The surface our binder covers comes in two parts: a leucine-rich, largely helical stretch at the start of the target chain, and a set of strands and loops bearing exposed aromatic rings. The target is a carbohydrate binding module family 25 domain-containing protein from Cystobacterineae, and the binder is a helical minibinder of 94 residues. Every structure here, and every effect on binding, is a computed prediction rather than a measurement.

Target sequence: MRNLIRSLPATLTLLLPGLATAETTWVITASVPVVGAGGGSVYHQFTLNTGVWPVAPGHAAGVAYTWDGWRTTNWGTLQWKYNQSNTYGSQDEVWAGNFNIPPWVSPIVIEYAIYVDDASGARTWNNNGGSNYVCAP

Starting binder: QESVAEIAKNSQRKQNKAIKKQMKAWAKALKKLEKILKKFDDSPATRRFLKLVRKALRFIAKHKNSNDGRDQRRFLVLMQKVQQKFQQLLQLLQ

Predicted structure:
């Protein structure tokens, strides 16, 4: 029995499939608050926090969003904030950005899709399972 | 000319399909691994590992149709844990 068990590791290693390392990204929070600039001026911002897994160097995170049903596309760059532990014994990256909404946009309904690029530039999108995300004040 | 919305939709669909294929492959491999280990070893360490294997199989069954990036992350992290714990078990059995 012990000699058979000692020969198993090489055989059993072939049974486990490779784990293709694919980046994943998801929305942590999204909102469109009214934001005051010093001196009493106010406007709306599209405010976004996203998660990225795995933690790796060379990630770039961003968002494509629209207020006009994709007649125009706006591109936002997210900034890395910090890493945090997740409930699965691993680490996530947290990214964030704030993007001004022009005052002439009415009504404000933001459709968006998020992405993360790996160090090679390969892009992984998340658009709410194919429906795009929607965010409004 | 594809809009950004269509590009993102197609990219998400391809990623979801790839993860679903991985889930199927892992389910097959984990079921086979369970049968082999039960046959060759009945130690407490092997039984603990097999509990993790069954947990992984239940997760896959529950989430096989999920398009949620959080579930995809949970799957990948869980499979990494299975790989790590399997290597630890093999070292104990040597």
């Amino acid at each position: 029995m012990r000699n058979l068990i000692r020969s198993l590791p090489a055989t059993l290693t072939l049974l486990l499939p490779g784990l293709a390392t694919a980046e994943t990204t998801w929305v942590i929070t999204a909102s469109v608050p009214v934001v005051g600039a010093g001196g009493g001026s106010v406007y709306h911002q599209f405010t976004l926090n996203t998660g990225v897994w795995p933690v790796a160097p060379g990630h770039a995170a961003g968002v494509a969003y629209t207020w006009d049903g994709w007649r125009t596309t706006n591109w936002g760059t997210l900034q890395w904030k910090y890493n945090q532990s997740n409930t699965y014994g691993s680490q996530d990256e947290v990214w964030a950005g704030n993007f001004n909404i022009p005052p002439w946009v009415s009504p404000i309904v933001i459709e968006y899709a998020i992405y993360v690029d790996d160090a090679s530039g390969a892009r992984t999108w998340n658009n709410n399972g194919g429906s795009n995300y929607v965010c409004a004040p | 000319q594809e809009s950004v919305a269509e590009i993102a939709k197609n990219s998400q669909r391809k990623q979801n399909k790839a993860i679903k294929k991985q889930m199927k492959a892992w389910a097959k491999a984990l079921k086979k691994l369970e049968k082999i280990l039960k046959k060759f070893d009945d130690s407490p360490a092997t039984r603990r590992f097999l509990k993790l294997v069954r947990k992984a199989l239940r997760f896959i069954a529950k989430h096989k149709n999920s398009n949620d990036g959080r579930d995809q992350r949970r799957f990948l992290v869980l499979m990494q844990k299975v790989q790590q714990k399997f290597q630890q078990l093999l070292q104990l059995l040597q």

The starting design is our first running best, and each round makes its substitutions in the running best.

## Round 1: positions 26 and 90

Methionine in place of Trp26, with valine in place of Leu90, leaves predicted affinity about the same. The binder's tryptophan covers target Leu16, Pro17 and Leu19, while methionine reaches only Pro17. Valine still meets target Pro9 and Leu12. Neither substitution is kept.

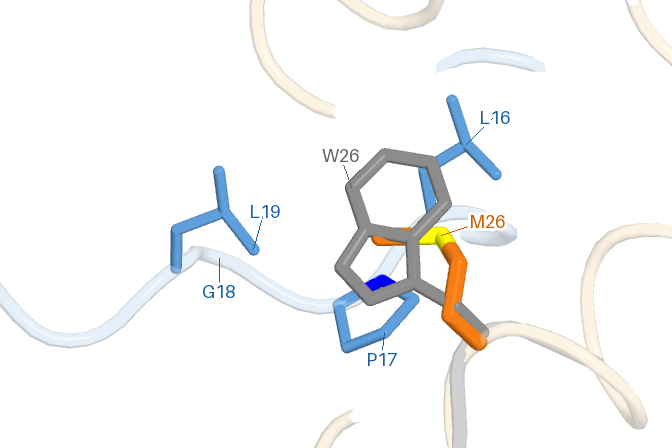
Methionine in place of Trp26 near target Leu16, Pro17 and Leu19, with the old side chain gray, the new one orange and target residues blue, as in all the close-ups. These views use one predicted model apiece and draw its polar contacts as dashes; the text follows the consensus of the predictions, so the two can differ.

## Round 2: position 40

Tyrosine in place of Phe40 brings no predicted gain or loss. The ring shifts from target Leu8 to Leu4 and Ile5, apparently an even trade of hydrophobic partners. Phenylalanine stays.

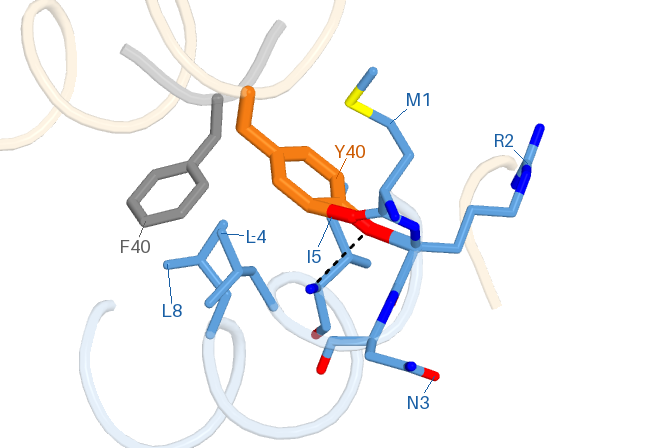
Tyrosine in place of Phe40, with target Leu4, Ile5 and Leu8.

## Round 3: positions 26 and 40

With tyrosine in place of Trp26 and leucine in place of Phe40, predicted affinity holds level. Tyrosine gives up target Leu16 but hydrogen-bonds to the backbone of Pro17, and leucine keeps target Leu8. Elsewhere, binder Arg74 loses its hydrogen bond to target Tyr88. We keep neither.

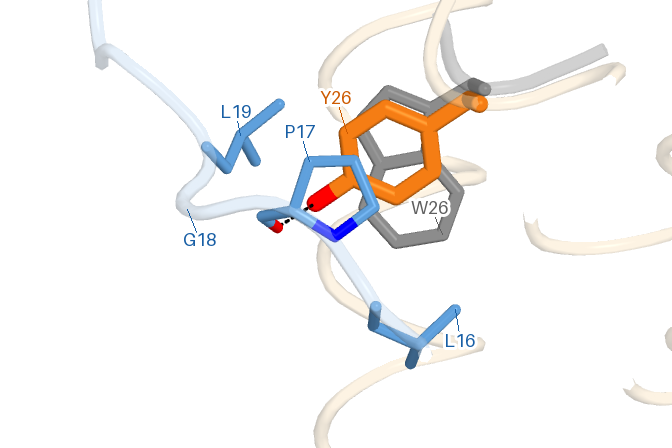
Tyrosine in place of Trp26, beside target residues Leu16 to Leu19.

## Round 4: positions 5 and 36

Histidine in place of Ala5 and tryptophan in place of Ile36 are expected to make little difference. Histidine rests on target Trp70, as alanine does, and the new tryptophan exchanges target Leu12 for Leu8. The extra bulk seems only to rearrange contacts, and both are dropped.

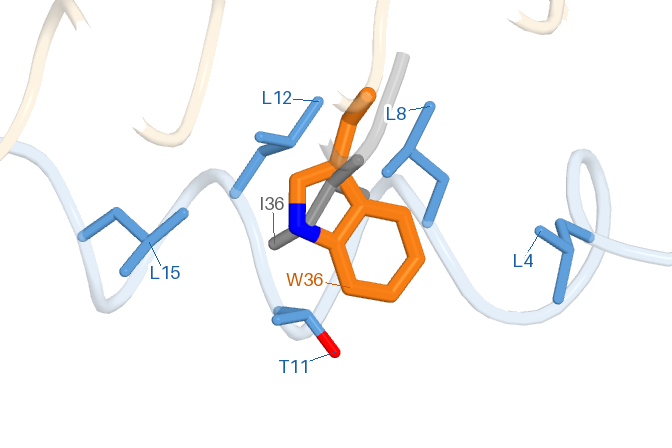
Tryptophan in place of Ile36, with target Leu8, Leu12 and Leu15.

## Round 5: position 40

Leucine in place of Phe40, now alone, leaves predicted affinity unchanged. The smaller side chain merely grazes target Leu8, which suggests that close contact there matters little. The running best stands.

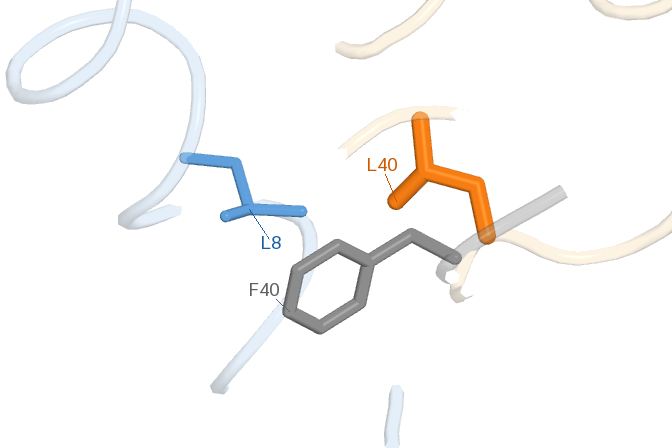
Leucine in place of Phe40, next to target Leu8.

## Round 6: position 87

Serine in place of Gln87 is predicted to be neutral. Glutamine only brushes target Thr13, so little is lost when serine makes no lasting contact. Glutamine remains.

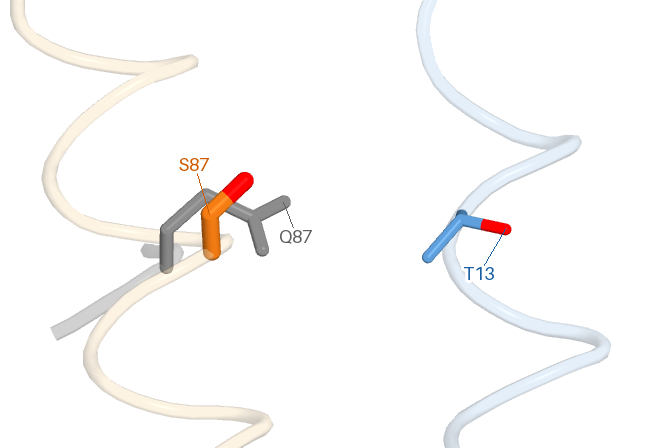
Serine in place of Gln87, near target Thr13.

## Round 7: positions 7, 12 and 37

Methionine in place of Ile7, tyrosine in place of Gln12 and phenylalanine in place of Leu37 give about the same predicted affinity. Methionine, like isoleucine, skims target Trp125. Tyrosine forfeits glutamine's hydrogen bond to the backbone of target Asn127, while phenylalanine picks up target Ile5. These effects may cancel, and none of the substitutions is kept.

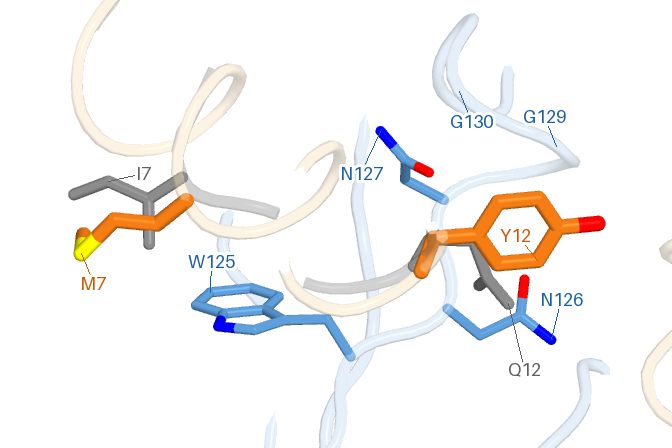
Tyrosine in place of Gln12 and methionine in place of Ile7, with target Trp125, Asn127 and Gly129.

## Round 8: position 73

Tyrosine in place of Arg73 produces a predicted gain. In the binder's third helix, arginine lies against target Trp26 and Trp53 and forms a salt bridge with Asp92. Tyrosine keeps both tryptophans and trades the salt bridge for hydrogen bonds to target Asn86 and Asp92. Its ring plausibly suits the aromatic surface while its hydroxyl serves the polar edge. Binder Leu78 and Lys81 also settle against target Tyr88. This becomes the running best.

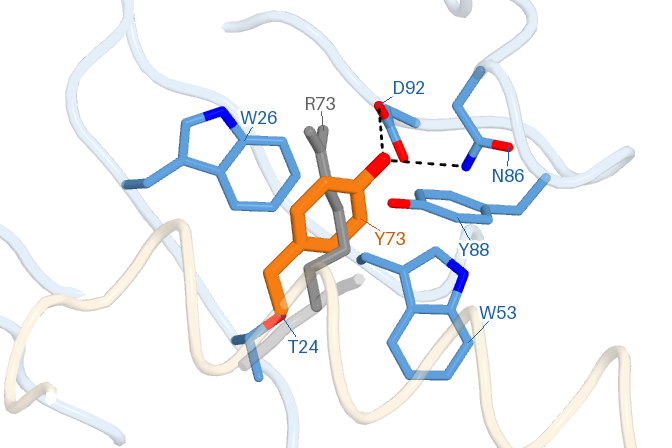
Tyrosine in place of Arg73, among target Trp26, Trp53, Asn86 and Asp92.

## Round 9: positions 9, 77 and 86

Glutamate in place of Lys9, tyrosine in place of Val77 and methionine in place of Phe86 cause a large predicted loss. Locally, little looks amiss: glutamate meets target Gly130, methionine retains Leu12 and Leu16, and tyrosine adds Ser90 and a hydrogen bond to the Tyr88 backbone. But binder Tyr73 loses target Trp26, and binder Ile7 and Ala8 lose contacts too. The bulky ring at 77 may displace its neighbour, though no substitution can be singled out. All are discarded.

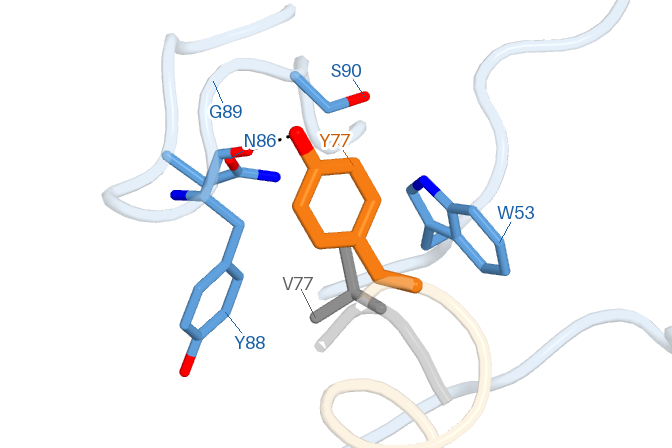
Tyrosine in place of Val77, with target Trp53, Tyr88 and Ser90.

## Round 10: positions 73 and 83

With arginine in place of Tyr73 and lysine in place of Gln83, predicted affinity falls. Arginine restores the salt bridge to target Asp92 but lacks the hydrogen bond to Asn86, and lysine loses glutamine's bond to the backbone of target Pro17. The result agrees with round 8, although either substitution could contribute. Tyrosine and glutamine stay.

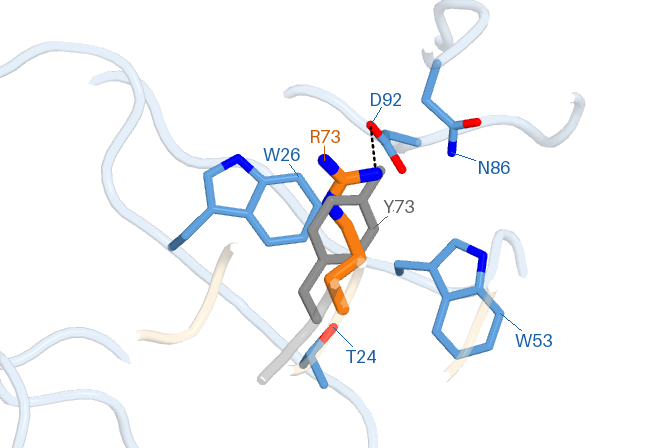
Arginine in place of Tyr73, with target Trp26, Trp53, Asn86 and Asp92.

## Round 11: positions 25 and 81

Arginine in place of Ala25, together with arginine in place of Lys81, is expected to enhance affinity. Binder position 25 keeps its contact with target Pro17. At 81, arginine leans on target Tyr88 as lysine does and adds a hydrogen bond to its backbone. That bond may help, but the credit belongs to the pair, and both carry forward.

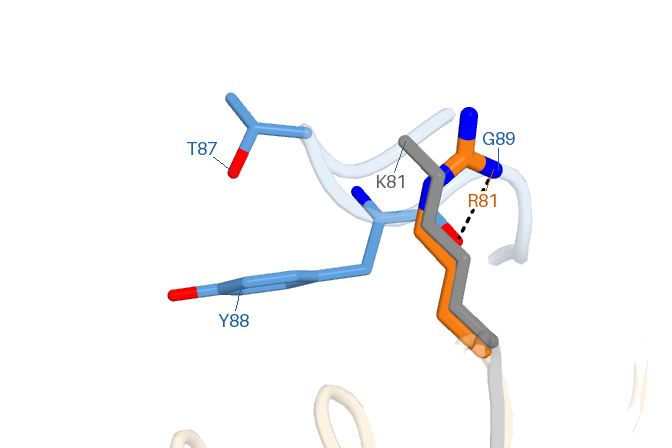
Arginine in place of Lys81, beside target Tyr88.

## Round 12: positions 5, 74 and 81

Proline in place of Ala5, glutamate in place of Arg74 and leucine in place of Arg81 make what is expected to be a stronger binder. Alanine by now only grazes target Asn132, whereas proline sits against Trp70, a familiar pairing of rings. Glutamate turns a glancing contact with target Tyr88 into close contact and a hydrogen bond. Leucine stays on Tyr88 without arginine's backbone bond, so that bond appears dispensable. All three join the running best.

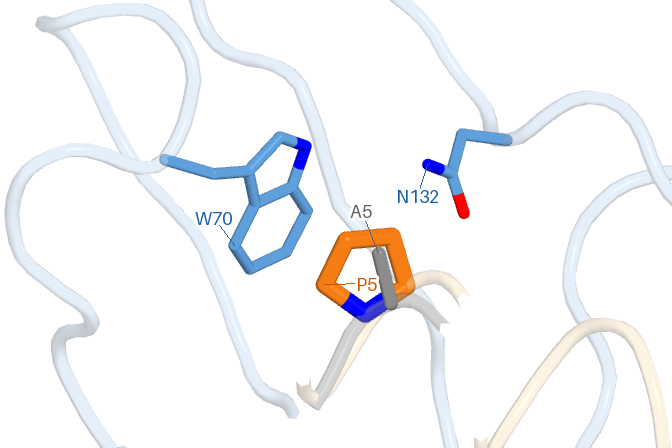
Proline in place of Ala5, with target Trp70 and Asn132.

## Round 13: positions 40 and 76

Tyrosine in place of Phe40 and glycine in place of Leu76 are expected to reduce affinity. The ring moves from target Ile5 and Leu8 to Leu4, and glycine all but abandons target Leu19 and Trp53. Since tyrosine alone is neutral in round 2, on an earlier design, glycine is the likelier cause: it removes hydrophobic bulk and tends to loosen a helix. Neither is retained.

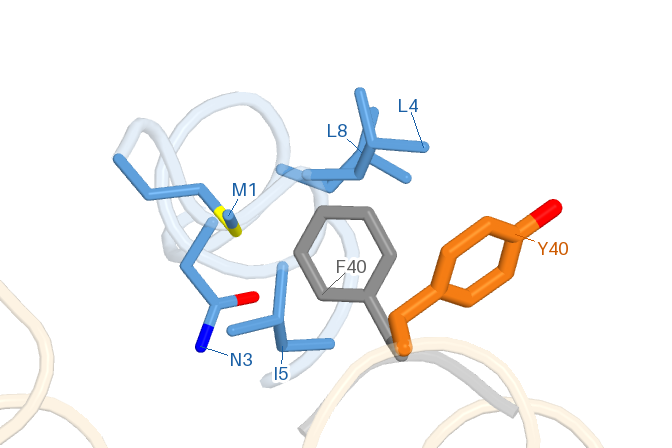
Tyrosine in place of Phe40, with target Leu4, Ile5 and Leu8.

## Round 14: position 87

For threonine in place of Gln87, predicted affinity is essentially unmoved. Like serine, threonine lets go of the faint contact with target Thr13. We keep glutamine.

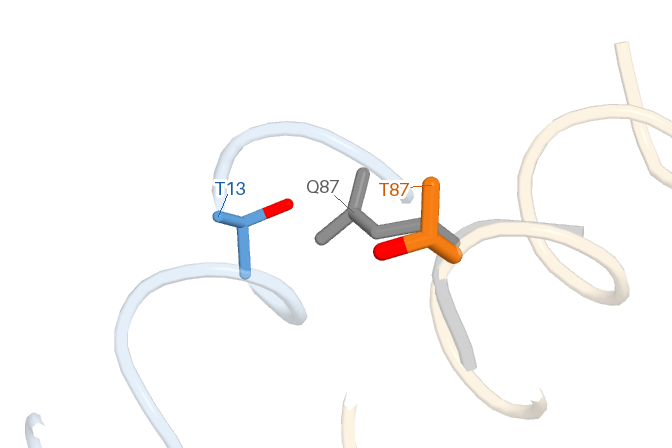
Threonine in place of Gln87, near target Thr13.

## Round 15: positions 26 and 77

With phenylalanine in place of Trp26 and alanine in place of Val77, predicted affinity rises. Phenylalanine holds target Pro17 and Leu19 while releasing Leu16, and alanine still touches target Trp53 and Tyr88. No new contact explains the gain; perhaps smaller side chains let the helices seat more comfortably. Both enter the running best.

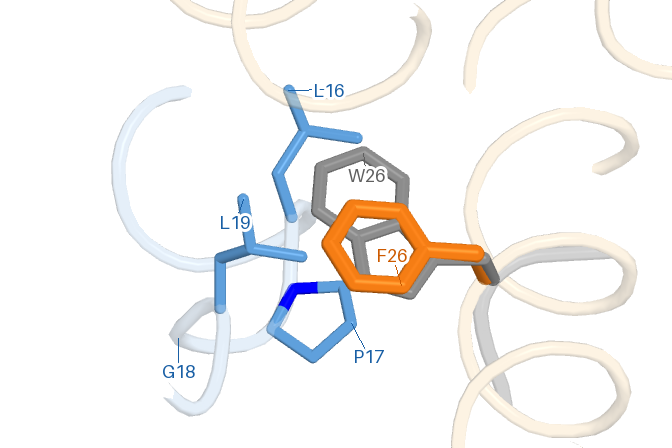
Phenylalanine in place of Trp26, beside target Leu16, Pro17 and Leu19.

## Round 16: positions 26, 36 and 94

Methionine in place of Phe26, tyrosine in place of Ile36 and aspartate in place of Gln94 yield no clear predicted change. Methionine leaves target Pro17 and Leu19 for Leu15. Tyrosine leaves target Leu12 for Leu4 and Leu8 and hydrogen-bonds to Ser7. Aspartate sheds faint contacts with target Arg2 and Arg6. The exchanges seem to balance, and the running best stands.

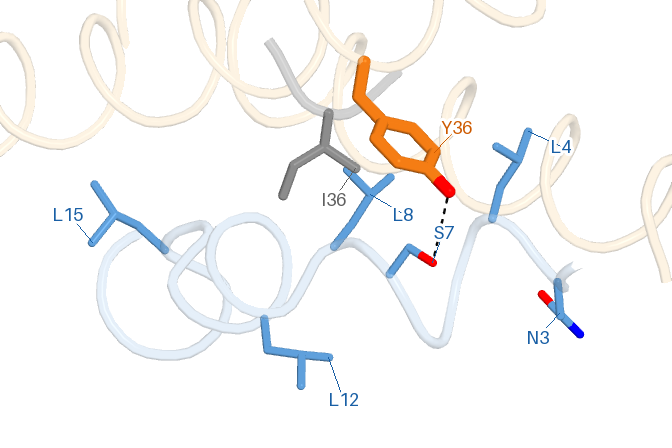
Tyrosine in place of Ile36, with target Leu4, Ser7, Leu8 and Leu12.

## Round 17: position 19

Valine in place of Ile19 has no appreciable predicted effect. Neither side chain makes lasting contact with the target, and isoleucine stays.

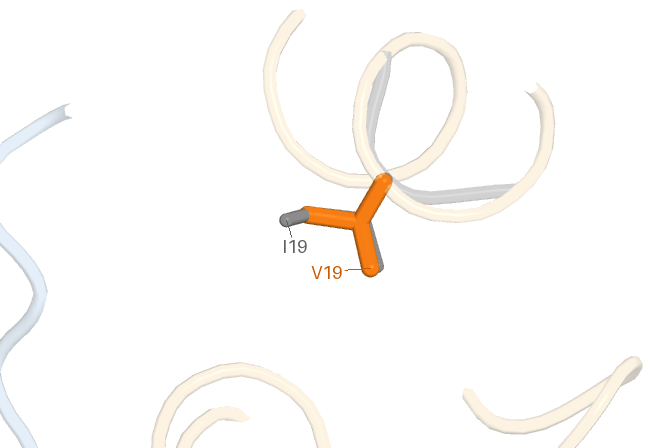
Valine in place of Ile19, with no target residue close enough to draw.

## What this target wants

The overall best is the design from round 15, which carries Pro5, Arg25, Phe26, Tyr73, Glu74, Ala77 and Leu81. It shows a large predicted gain over the start, and its interface is modelled with confidence.

Final binder: QESVPEIAKNSQRKQNKAIKKQMKRFAKALKKLEKILKKFDDSPATRRFLKLVRKALRFIAKHKNSNDGRDQYEFLALMQLVQQKFQQLLQLLQ

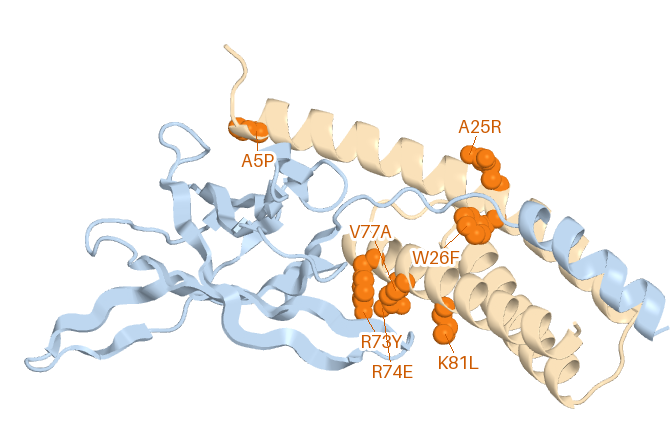
The whole final complex, with the target pale blue, the binder pale orange and side chains that differ from the start as orange spheres.

The predictions favor a close fit between the binder's third helix and the target's aromatic patch. The clearest preference, and the only gain traced to a lone substitution, is tyrosine at binder position 73, against target Trp26 and Trp53 and hydrogen-bonded to Asn86 and Asp92. Around it, they favor hydrophobic bulk at 76, a small side chain at 77, and Glu74 and Leu81 against target Tyr88, though these come from combined substitutions.

In the first helix, the favored design sets Val4 and Pro5 on target Trp70, and Ile7, Ala8 and Ser11 on target Trp125. Binder Arg25 and Phe26 cover target Pro17, while Gln12, Gln15, Gln22 and, from the third helix, Gln83 hydrogen-bond to the target backbone. The leucine-rich stretch takes hydrophobic partners at binder positions 33, 36, 40, 86 and 90, with latitude in shape at 36, 40 and 90. Binder positions 19 and 87 appear to matter little.

The predictions argue against returning to arginine at 73 and, less certainly because they come in combination, against glycine at 76, a bulky ring at 77 and lysine at 83.